Researcher: The starting design is an antibody Fv against the PABC domain of Yarrowia lipolytica polyadenylate-binding protein (cytoplasmic and nuclear).

Target: VADSISNALENAPEEQHKQLVGEALYPKVLAEKAIDGNAEFAGKITGMLLEMPIKEILEVIDDEEGLQAQINDAITAYNEYLN

Starting design: VH: QVQLVQSGAEVKKPGASVKVSCKAFGYTFTSYDMHWVRQAPGQGLEWVGWIYPGTGQTRYAQKFQGRVTMTRDTSISTAYMELSRLRSDDTAVYYCARLAIYGGISGLDYWGQGTMVTVSS VL: DIQMTQSPSSVSASVGDRVTIACQASQSISNWLNWYQQRPGKAPQLLIYKASTLHSGVPSRFSGSGSGTDFTLTINSLQPEDFATYYCQQSLLSPYTFGGGTKLEIK

Co-folded model of the target and the binder:
Amino acid sequence: VADSISNALENAPEEQHKQLVGEALYPKVLAEKAIDGNAEFAGKITGMLLEMPIKEILEVIDDEEGLQAQINDAITAYNEYLN
Amino acid sequence: QVQLVQSGAEVKKPGASVKVSCKAFGYTFTSYDMHWVRQAPGQGLEWVGWIYPGTGQTRYAQKFQGRVTMTRDTSISTAYMELSRLRSDDTAVYYCARLAIYGGISGLDYWGQGTMVTVSS
Amino acid sequence: DIQMTQSPSSVSASVGDRVTIACQASQSISNWLNWYQQRPGKAPQLLIYKASTLHSGVPSRFSGSGSGTDFTLTINSLQPEDFATYYCQQSLLSPYTFGGGTKLEIK
């Protein structure tokens, strides 16, 4: 996944990069158990992950455990805003 | 060029239903939520709900729960809002507006032109 | 539900003035706050998202600030085309409630 994203980014203007990375991230976030298929919640969490440098996202996107840790950290931060 | 084009003005009697359409151009329809916002004459903006076109999942403001149904047809990139059991205080301009699912631009960045719905006896 | 309170409800100002509009959320929304401009007879247009980020094409005389519960829209050097109503909106949690609006009238 990281390699295909990197190739897509090389062929796209920089302003499209977050959208392209988000298209790869969002399904993985939506599949997380804590998200429970909630598209609104998944969108918020994906948007928070996209605040990371794209390089860091690519380093973790194929690492199931690393990505899950990032998703869980984002969920925790989001929930603190709700409380 | 991103554009949202809504169906034309409607005049309805109390108790009827209205279905407003919003056709999307110039972007991937399933990559953005579609929100519906209304504005009664001389009043502020009121959020009605959203639909995620990819799955059809919806969320409605509690005030409209039970009277509003949001749907979409992804084959023609069109979202719909249907409001039933109309009353005179449902008279408003109804807007569709998109919101990025992925949180890039977290605001409603493109709006339809609005559809005036008038409910009168 | 998160309630959004705008003040003032209306303001009169002259071309060239600096105008400040306030928005307060009933609970912390971090920086998930948007500002919209609505000219008479037109659909709203996004000005600012994430509290302080200007949307593409918005003049630099517009700025937003704040975090948590208190937010401000500032218009520096007011222009005739800025005659409009301004709305804040929180986008943290459904329902994505709007403030009541601030009508800006140009003297």

How does it sit?

Modeller: All structures and outcomes here come from comparing computed models, not from measurement. Numbering runs sequentially along each chain. Heavy-chain Tyr102 lies across target Gln19, Gly22, Glu23, Tyr26 and Thr46. Heavy-chain Trp50 and Arg59 and light-chain Ser94 and Tyr96 surround target Glu40, while light-chain Leu92 and Leu93 meet the helix bearing target Leu82.

Researcher: Light-chain Leu92 rests against target Tyr78 and Leu82. Does Leu92 to Lys hold the target more firmly?

Modeller: No, less firmly in the prediction, with no reliable pose. A charged side chain probably suits this hydrophobic patch poorly.

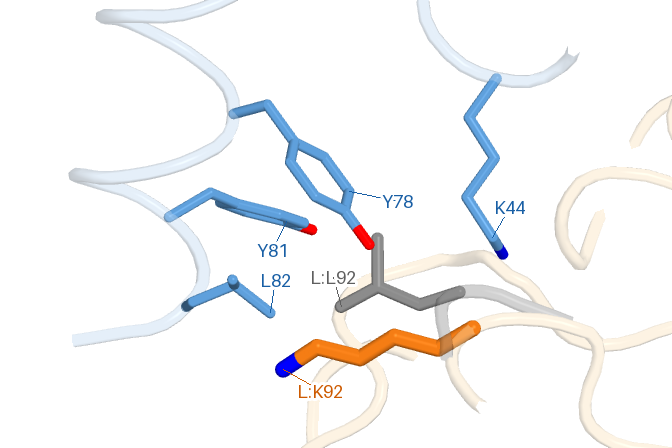
Light-chain Leu92 to Lys, old side chain gray and new orange, with target Lys44, Tyr78, Tyr81 and Leu82 in blue. Dashes in these pictures mark polar contacts in a single prediction; only those that persist from model to model count as bonds in the text.

Researcher: Light-chain Lys50 forms a salt bridge with target Glu51. After Lys50 to Arg, does the binder attach better?

Modeller: No, predicted attachment is about as before. Arginine keeps the bridge, so either positive residue seems to serve. The starting design remains the incumbent.

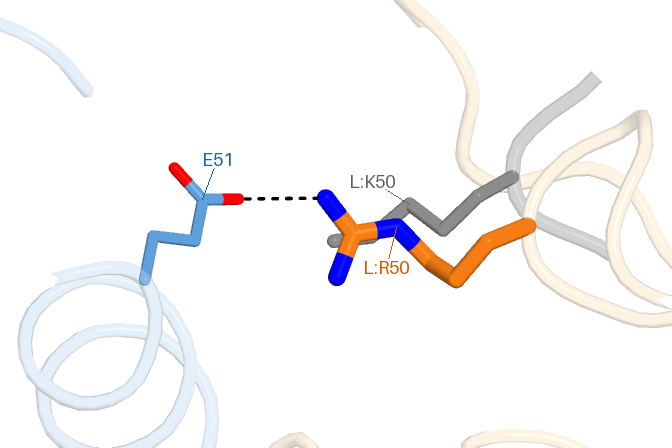
Light-chain Lys50 to Arg beside target Glu51.

Researcher: Heavy-chain Ser31 grazes target Gln19 and Glu23, and heavy-chain Asp33 has no stable contact. What is expected from Ser31 to Tyr with Asp33 to Leu?

Modeller: Likely improved binding, and this mutant becomes the incumbent. Tyr31 lies against target Glu23 and hydrogen-bonds to it, Leu33 makes no lasting contact, and heavy-chain Arg59 loses its bridge to target Glu40. The added ring or the removed charge could each help.

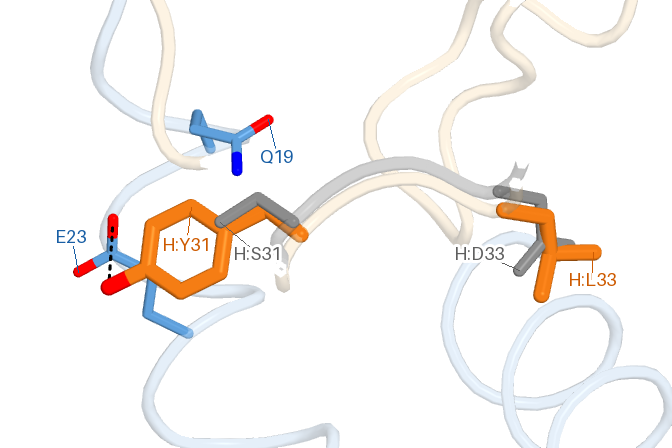
Heavy-chain Ser31 to Tyr and Asp33 to Leu, with target Gln19 and Glu23.

Researcher: Heavy-chain Trp50 contacts target Glu40, and light-chain Leu93 contacts target Leu82. Does Trp50 to His with Leu93 to Ile raise, lower or preserve binding?

Modeller: It preserves predicted binding, and neither is kept. Ile93 still meets Leu82. His50 only brushes Glu40, but heavy-chain Tyr52 and Arg59 now engage that residue, perhaps compensating.

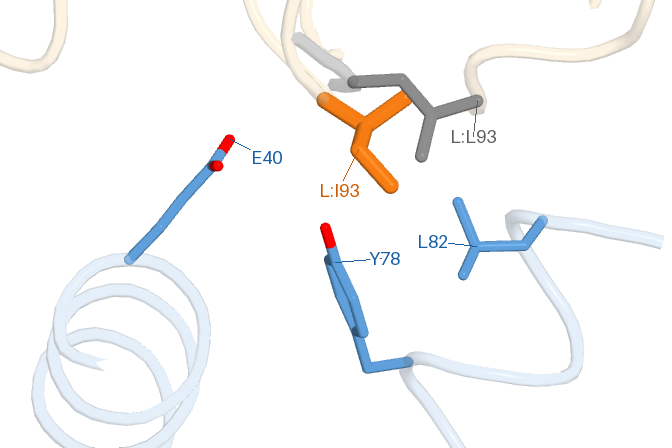
Light-chain Leu93 to Ile, with target Glu40, Tyr78 and Leu82.

Researcher: Heavy-chain Ser106 has no regular partner on the target. Does Ser106 to Leu disrupt association?

Modeller: No, modelled association is essentially unaffected, so the incumbent stays. Leucine reaches target Lys44, but heavy-chain Ile101 and Tyr102 leave target Tyr26, possibly offsetting the gains.

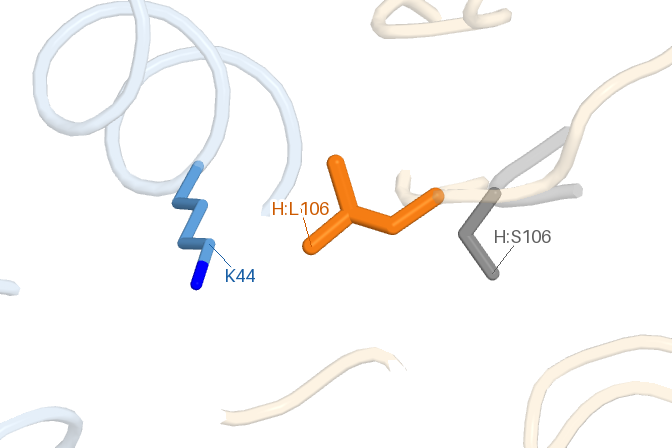
Heavy-chain Ser106 to Leu beside target Lys44.

Researcher: Heavy-chain Tyr52 touches target Tyr26 and Ala39, while light-chain Tyr96 hydrogen-bonds to target Glu40 and Lys44. Does Tyr52 to Ile with Tyr96 to Gly give a firmer hold?

Modeller: No, the predicted hold is far weaker, and no convincing pose emerges. Two rings go at once, so neither loss can be blamed alone.

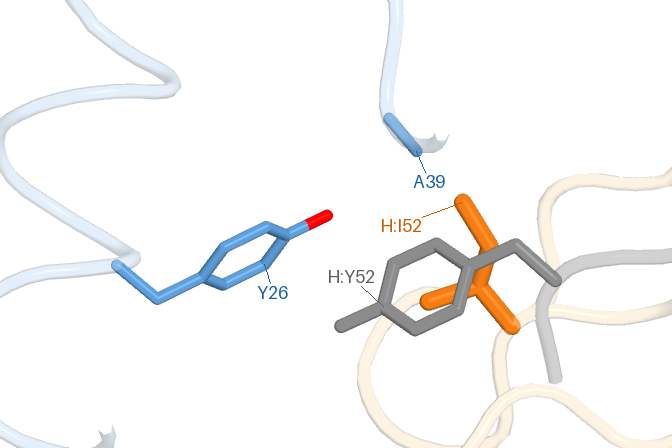
Heavy-chain Tyr52 to Ile, with target Tyr26 and Ala39.

Researcher: Heavy-chain Gln57 hydrogen-bonds to the backbone of target Gly37 and Ala39. Does Gln57 to Met improve attachment?

Modeller: No, it is predicted to attach less well. Methionine lies along target Gly37, Asn38 and Ala39, but packing apparently cannot replace the amide's hydrogen bonds.

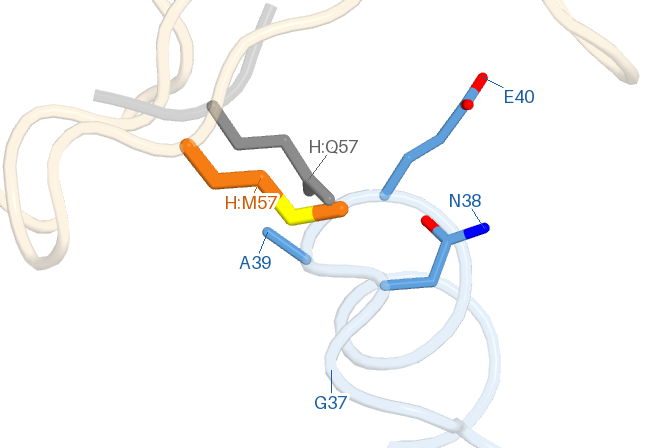
Heavy-chain Gln57 to Met beside target Gly37 through Glu40.

Researcher: Heavy-chain Gln57 holds that backbone, and heavy-chain Trp50 leans on target Glu40. What should Trp50 to Arg with Gln57 to Lys do?

Modeller: Binding is expected to be greatly impaired, with the pose unresolved. Positive charge near Glu40 seems a poor exchange for the ring and amide, though their effects are not separated.

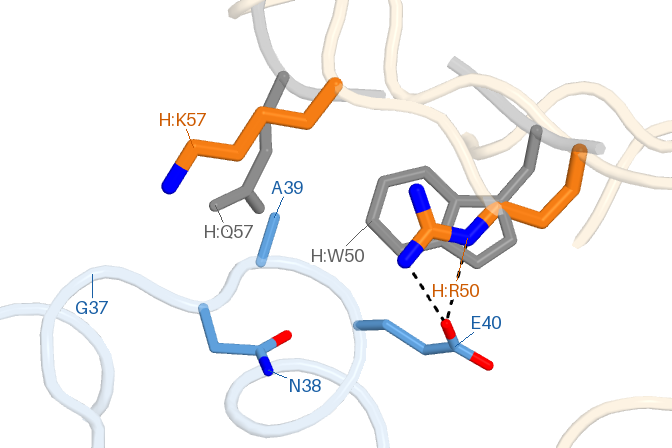
Heavy-chain Trp50 to Arg and Gln57 to Lys, with target Gly37 through Glu40.

Researcher: Heavy-chain Tyr31 bonds to target Glu23, and heavy-chain Gln57 to the target backbone. Which way does Tyr31 to Ser with Gln57 to Met move binding?

Modeller: It lowers predicted binding and leaves no trustworthy pose. Met57 is unfavorable by itself, so this says little about Tyr31.

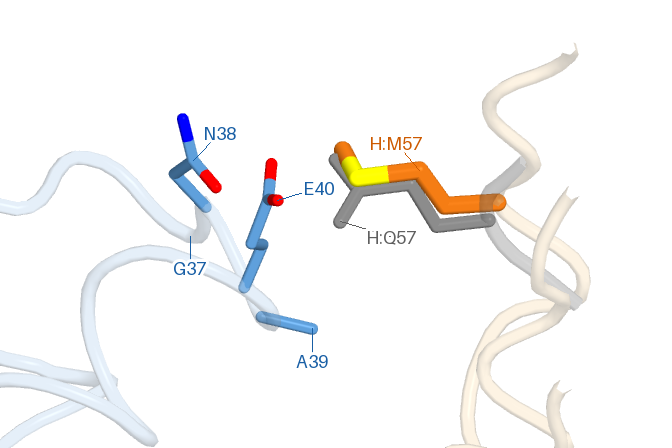
Heavy-chain Gln57 to Met, with target Gly37, Asn38, Ala39 and Glu40.

Researcher: Heavy-chain Ala100 makes no consistent target contact. Does Ala100 to Gly disrupt association?

Modeller: No, predicted association is promoted, and Gly100 joins the incumbent. It makes no steady contact either, but heavy-chain Leu33 reaches target Ala39, heavy-chain Trp50 hydrogen-bonds to target Glu40, and light-chain Trp32 meets target Met48. Glycine may let the loop and its neighbors settle closer.

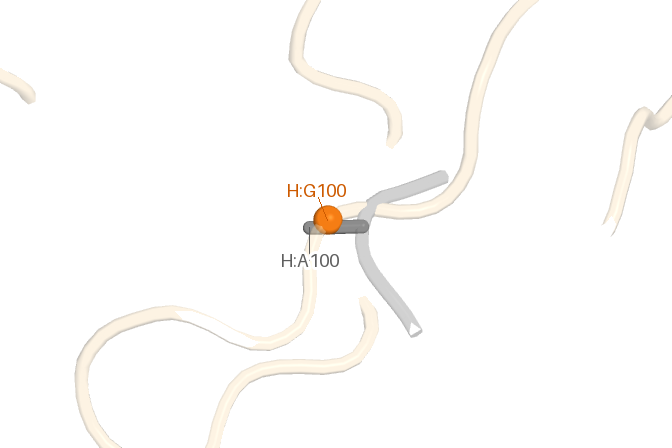
Heavy-chain Ala100 to Gly, with no target residue near enough to draw.

Researcher: Light-chain Ser94 now only skims target Glu40. Does Ser94 to Tyr bind the target more firmly?

Modeller: No, about as firmly in the model, so serine stays. Tyrosine contacts and hydrogen-bonds to Glu40 while heavy-chain Trp50 loses its bond there, suggesting an even trade.

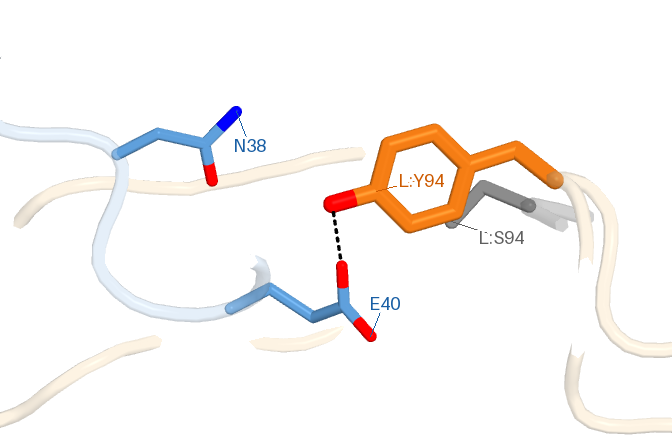
Light-chain Ser94 to Tyr, with target Asn38 and Glu40.

Researcher: Heavy-chain Ile101 sits against target Gly43. Is attachment better after Ile101 to Asn?

Modeller: No, predicted attachment is probably poorer. Asparagine keeps that contact and adds a backbone hydrogen bond with target Gly47. However, heavy-chain Leu33, Trp50 and Gln57 lose interactions at target Ala39 and Glu40, which may outweigh the gains.

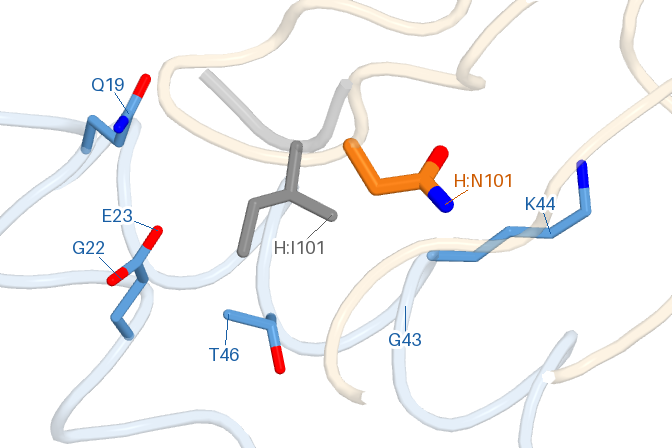
Heavy-chain Ile101 to Asn, with target residues including Gly22, Glu23 and Gly43.

Researcher: Heavy-chain Leu33 now nestles against target Ala39 and Glu40. What is the expectation for Leu33 to Tyr?

Modeller: Severely impaired binding is predicted, without a dependable pose. The larger ring may not fit there.

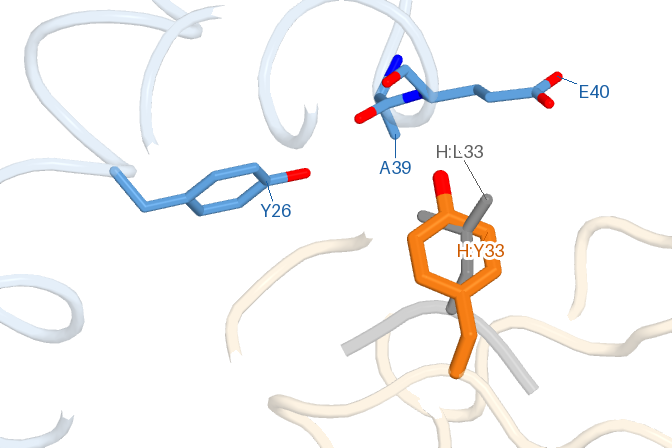
Heavy-chain Leu33 to Tyr, with target Tyr26, Ala39 and Glu40.

Researcher: Heavy-chain Tyr31 covers target Glu23 and Pro27, and heavy-chain Tyr52 covers target Tyr26, Leu30 and Ala39. Does Tyr31 to Ser with Tyr52 to Leu raise, lower or preserve binding?

Modeller: It sharply lowers computed binding, and the placement becomes uncertain. Lost aromatic packing is a plausible cause, at either position or both.

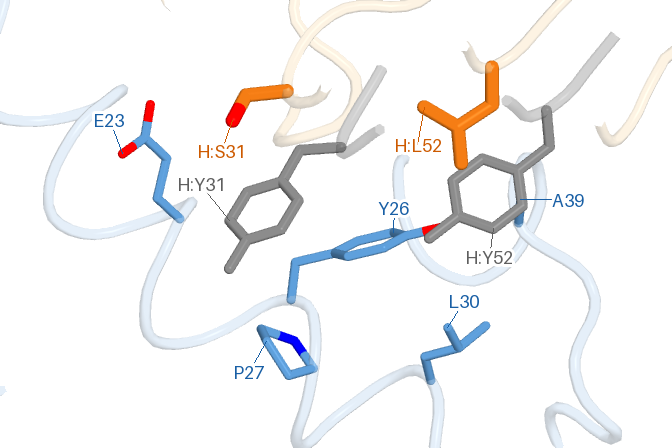
Heavy-chain Tyr31 to Ser and Tyr52 to Leu, with target Glu23, Tyr26, Pro27, Leu30 and Ala39.

Researcher: Light-chain Trp32 spans target Lys44, Met48, Tyr78 and Tyr81. Does Trp32 to Gln disrupt association?

Modeller: Yes, modelled association weakens. Glutamine scarcely reaches Tyr81, and light-chain Lys50 loses its bridge to target Glu51. This patch seems to need the broad ring.

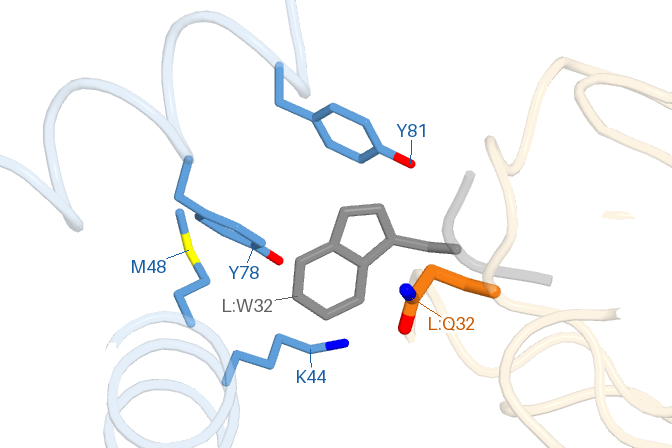
Light-chain Trp32 to Gln, with target Lys44, Met48, Tyr78 and Tyr81.

Researcher: Light-chain Tyr96 still hydrogen-bonds to target Glu40 and Lys44. Does Tyr96 to Ala leave the target held more firmly?

Modeller: Yes, more firmly by prediction, and the substitution is kept. Alanine has no stable target contact, but heavy-chain Ile101 and Tyr102 gain packing against target Glu23 and Leu50 respectively, as does light-chain Lys50 against target Glu51. Removing bulk may allow better seating. The earlier mutant with glycine here may have suffered from losing heavy-chain Tyr52, or from glycine's flexibility.

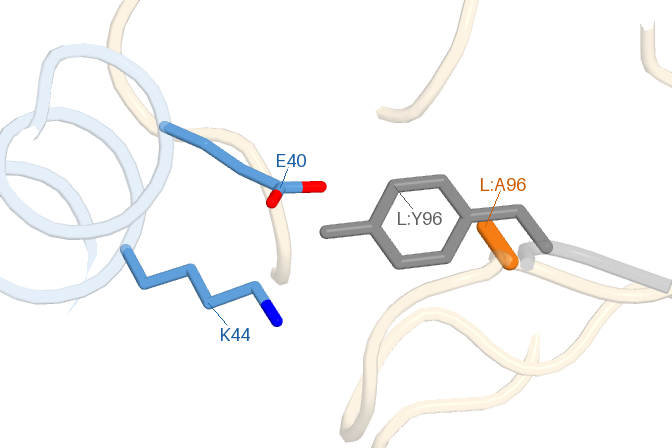
Light-chain Tyr96 to Ala, with target Glu40 and Lys44.

Researcher: Heavy-chain Tyr31 rests on target Glu23. With Tyr31 to Ser alone, does the binder attach better?

Modeller: No, it is predicted to attach far less well, with no clear pose. This isolates Tyr31 and suggests that its packing matters in the incumbent.

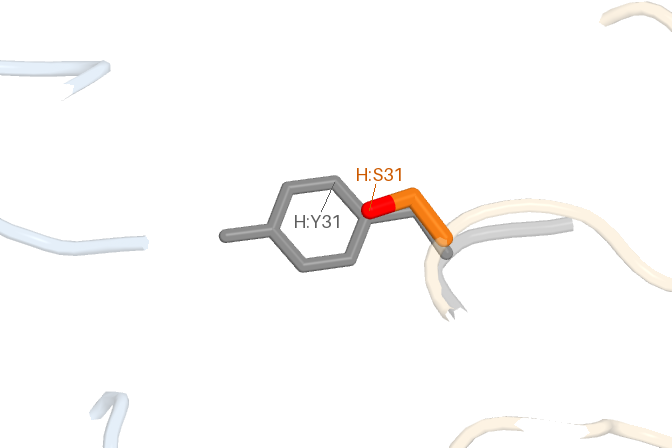
Heavy-chain Tyr31 to Ser, with the old binder overlaid on the new pose and no target residue near enough to draw.

Researcher: Which design is best overall?

Modeller: The one carrying heavy-chain Ser31 to Tyr, Asp33 to Leu and Ala100 to Gly, plus light-chain Tyr96 to Ala. Its predicted binding is far better than the starting design's, with moderate confidence in the interface.

Final design: VH: QVQLVQSGAEVKKPGASVKVSCKAFGYTFTYYLMHWVRQAPGQGLEWVGWIYPGTGQTRYAQKFQGRVTMTRDTSISTAYMELSRLRSDDTAVYYCARLGIYGGISGLDYWGQGTMVTVSS VL: DIQMTQSPSSVSASVGDRVTIACQASQSISNWLNWYQQRPGKAPQLLIYKASTLHSGVPSRFSGSGSGTDFTLTINSLQPEDFATYYCQQSLLSPATFGGGTKLEIK

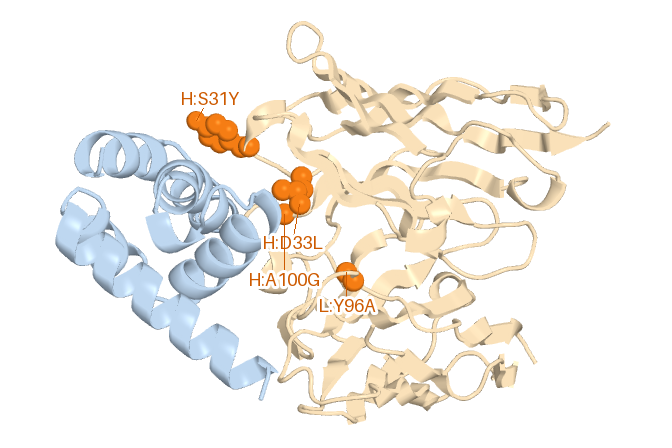
The final complex, target pale blue and binder pale orange, with substituted side chains as orange spheres.

Researcher: What does this target want from a binder?

Modeller: The predictions favor aromatic side chains against its helices: heavy-chain Tyr31 on target Glu23, light-chain Trp32 across target Met48, Tyr78 and Tyr81, and probably heavy-chain Tyr52, which is never changed alone. They favor leucine at heavy-chain 33 and light-chain 92, and glutamine at heavy-chain 57 to bond with the target backbone. Heavy-chain Tyr102 also lines the interface, though no mutant tests it, and lysine or arginine serves at light-chain 50. Small residues are preferred at heavy-chain 100 and light-chain 96, namely glycine and alanine, apparently helping others make contact.

They disfavor lysine at light-chain 92, a bulky ring at heavy-chain 33, methionine at heavy-chain 57, smaller polar replacements for heavy-chain Tyr31 or light-chain Trp32, and probably asparagine at heavy-chain 101. Extra contacts from light-chain 94 or heavy-chain 106 bring no predicted benefit.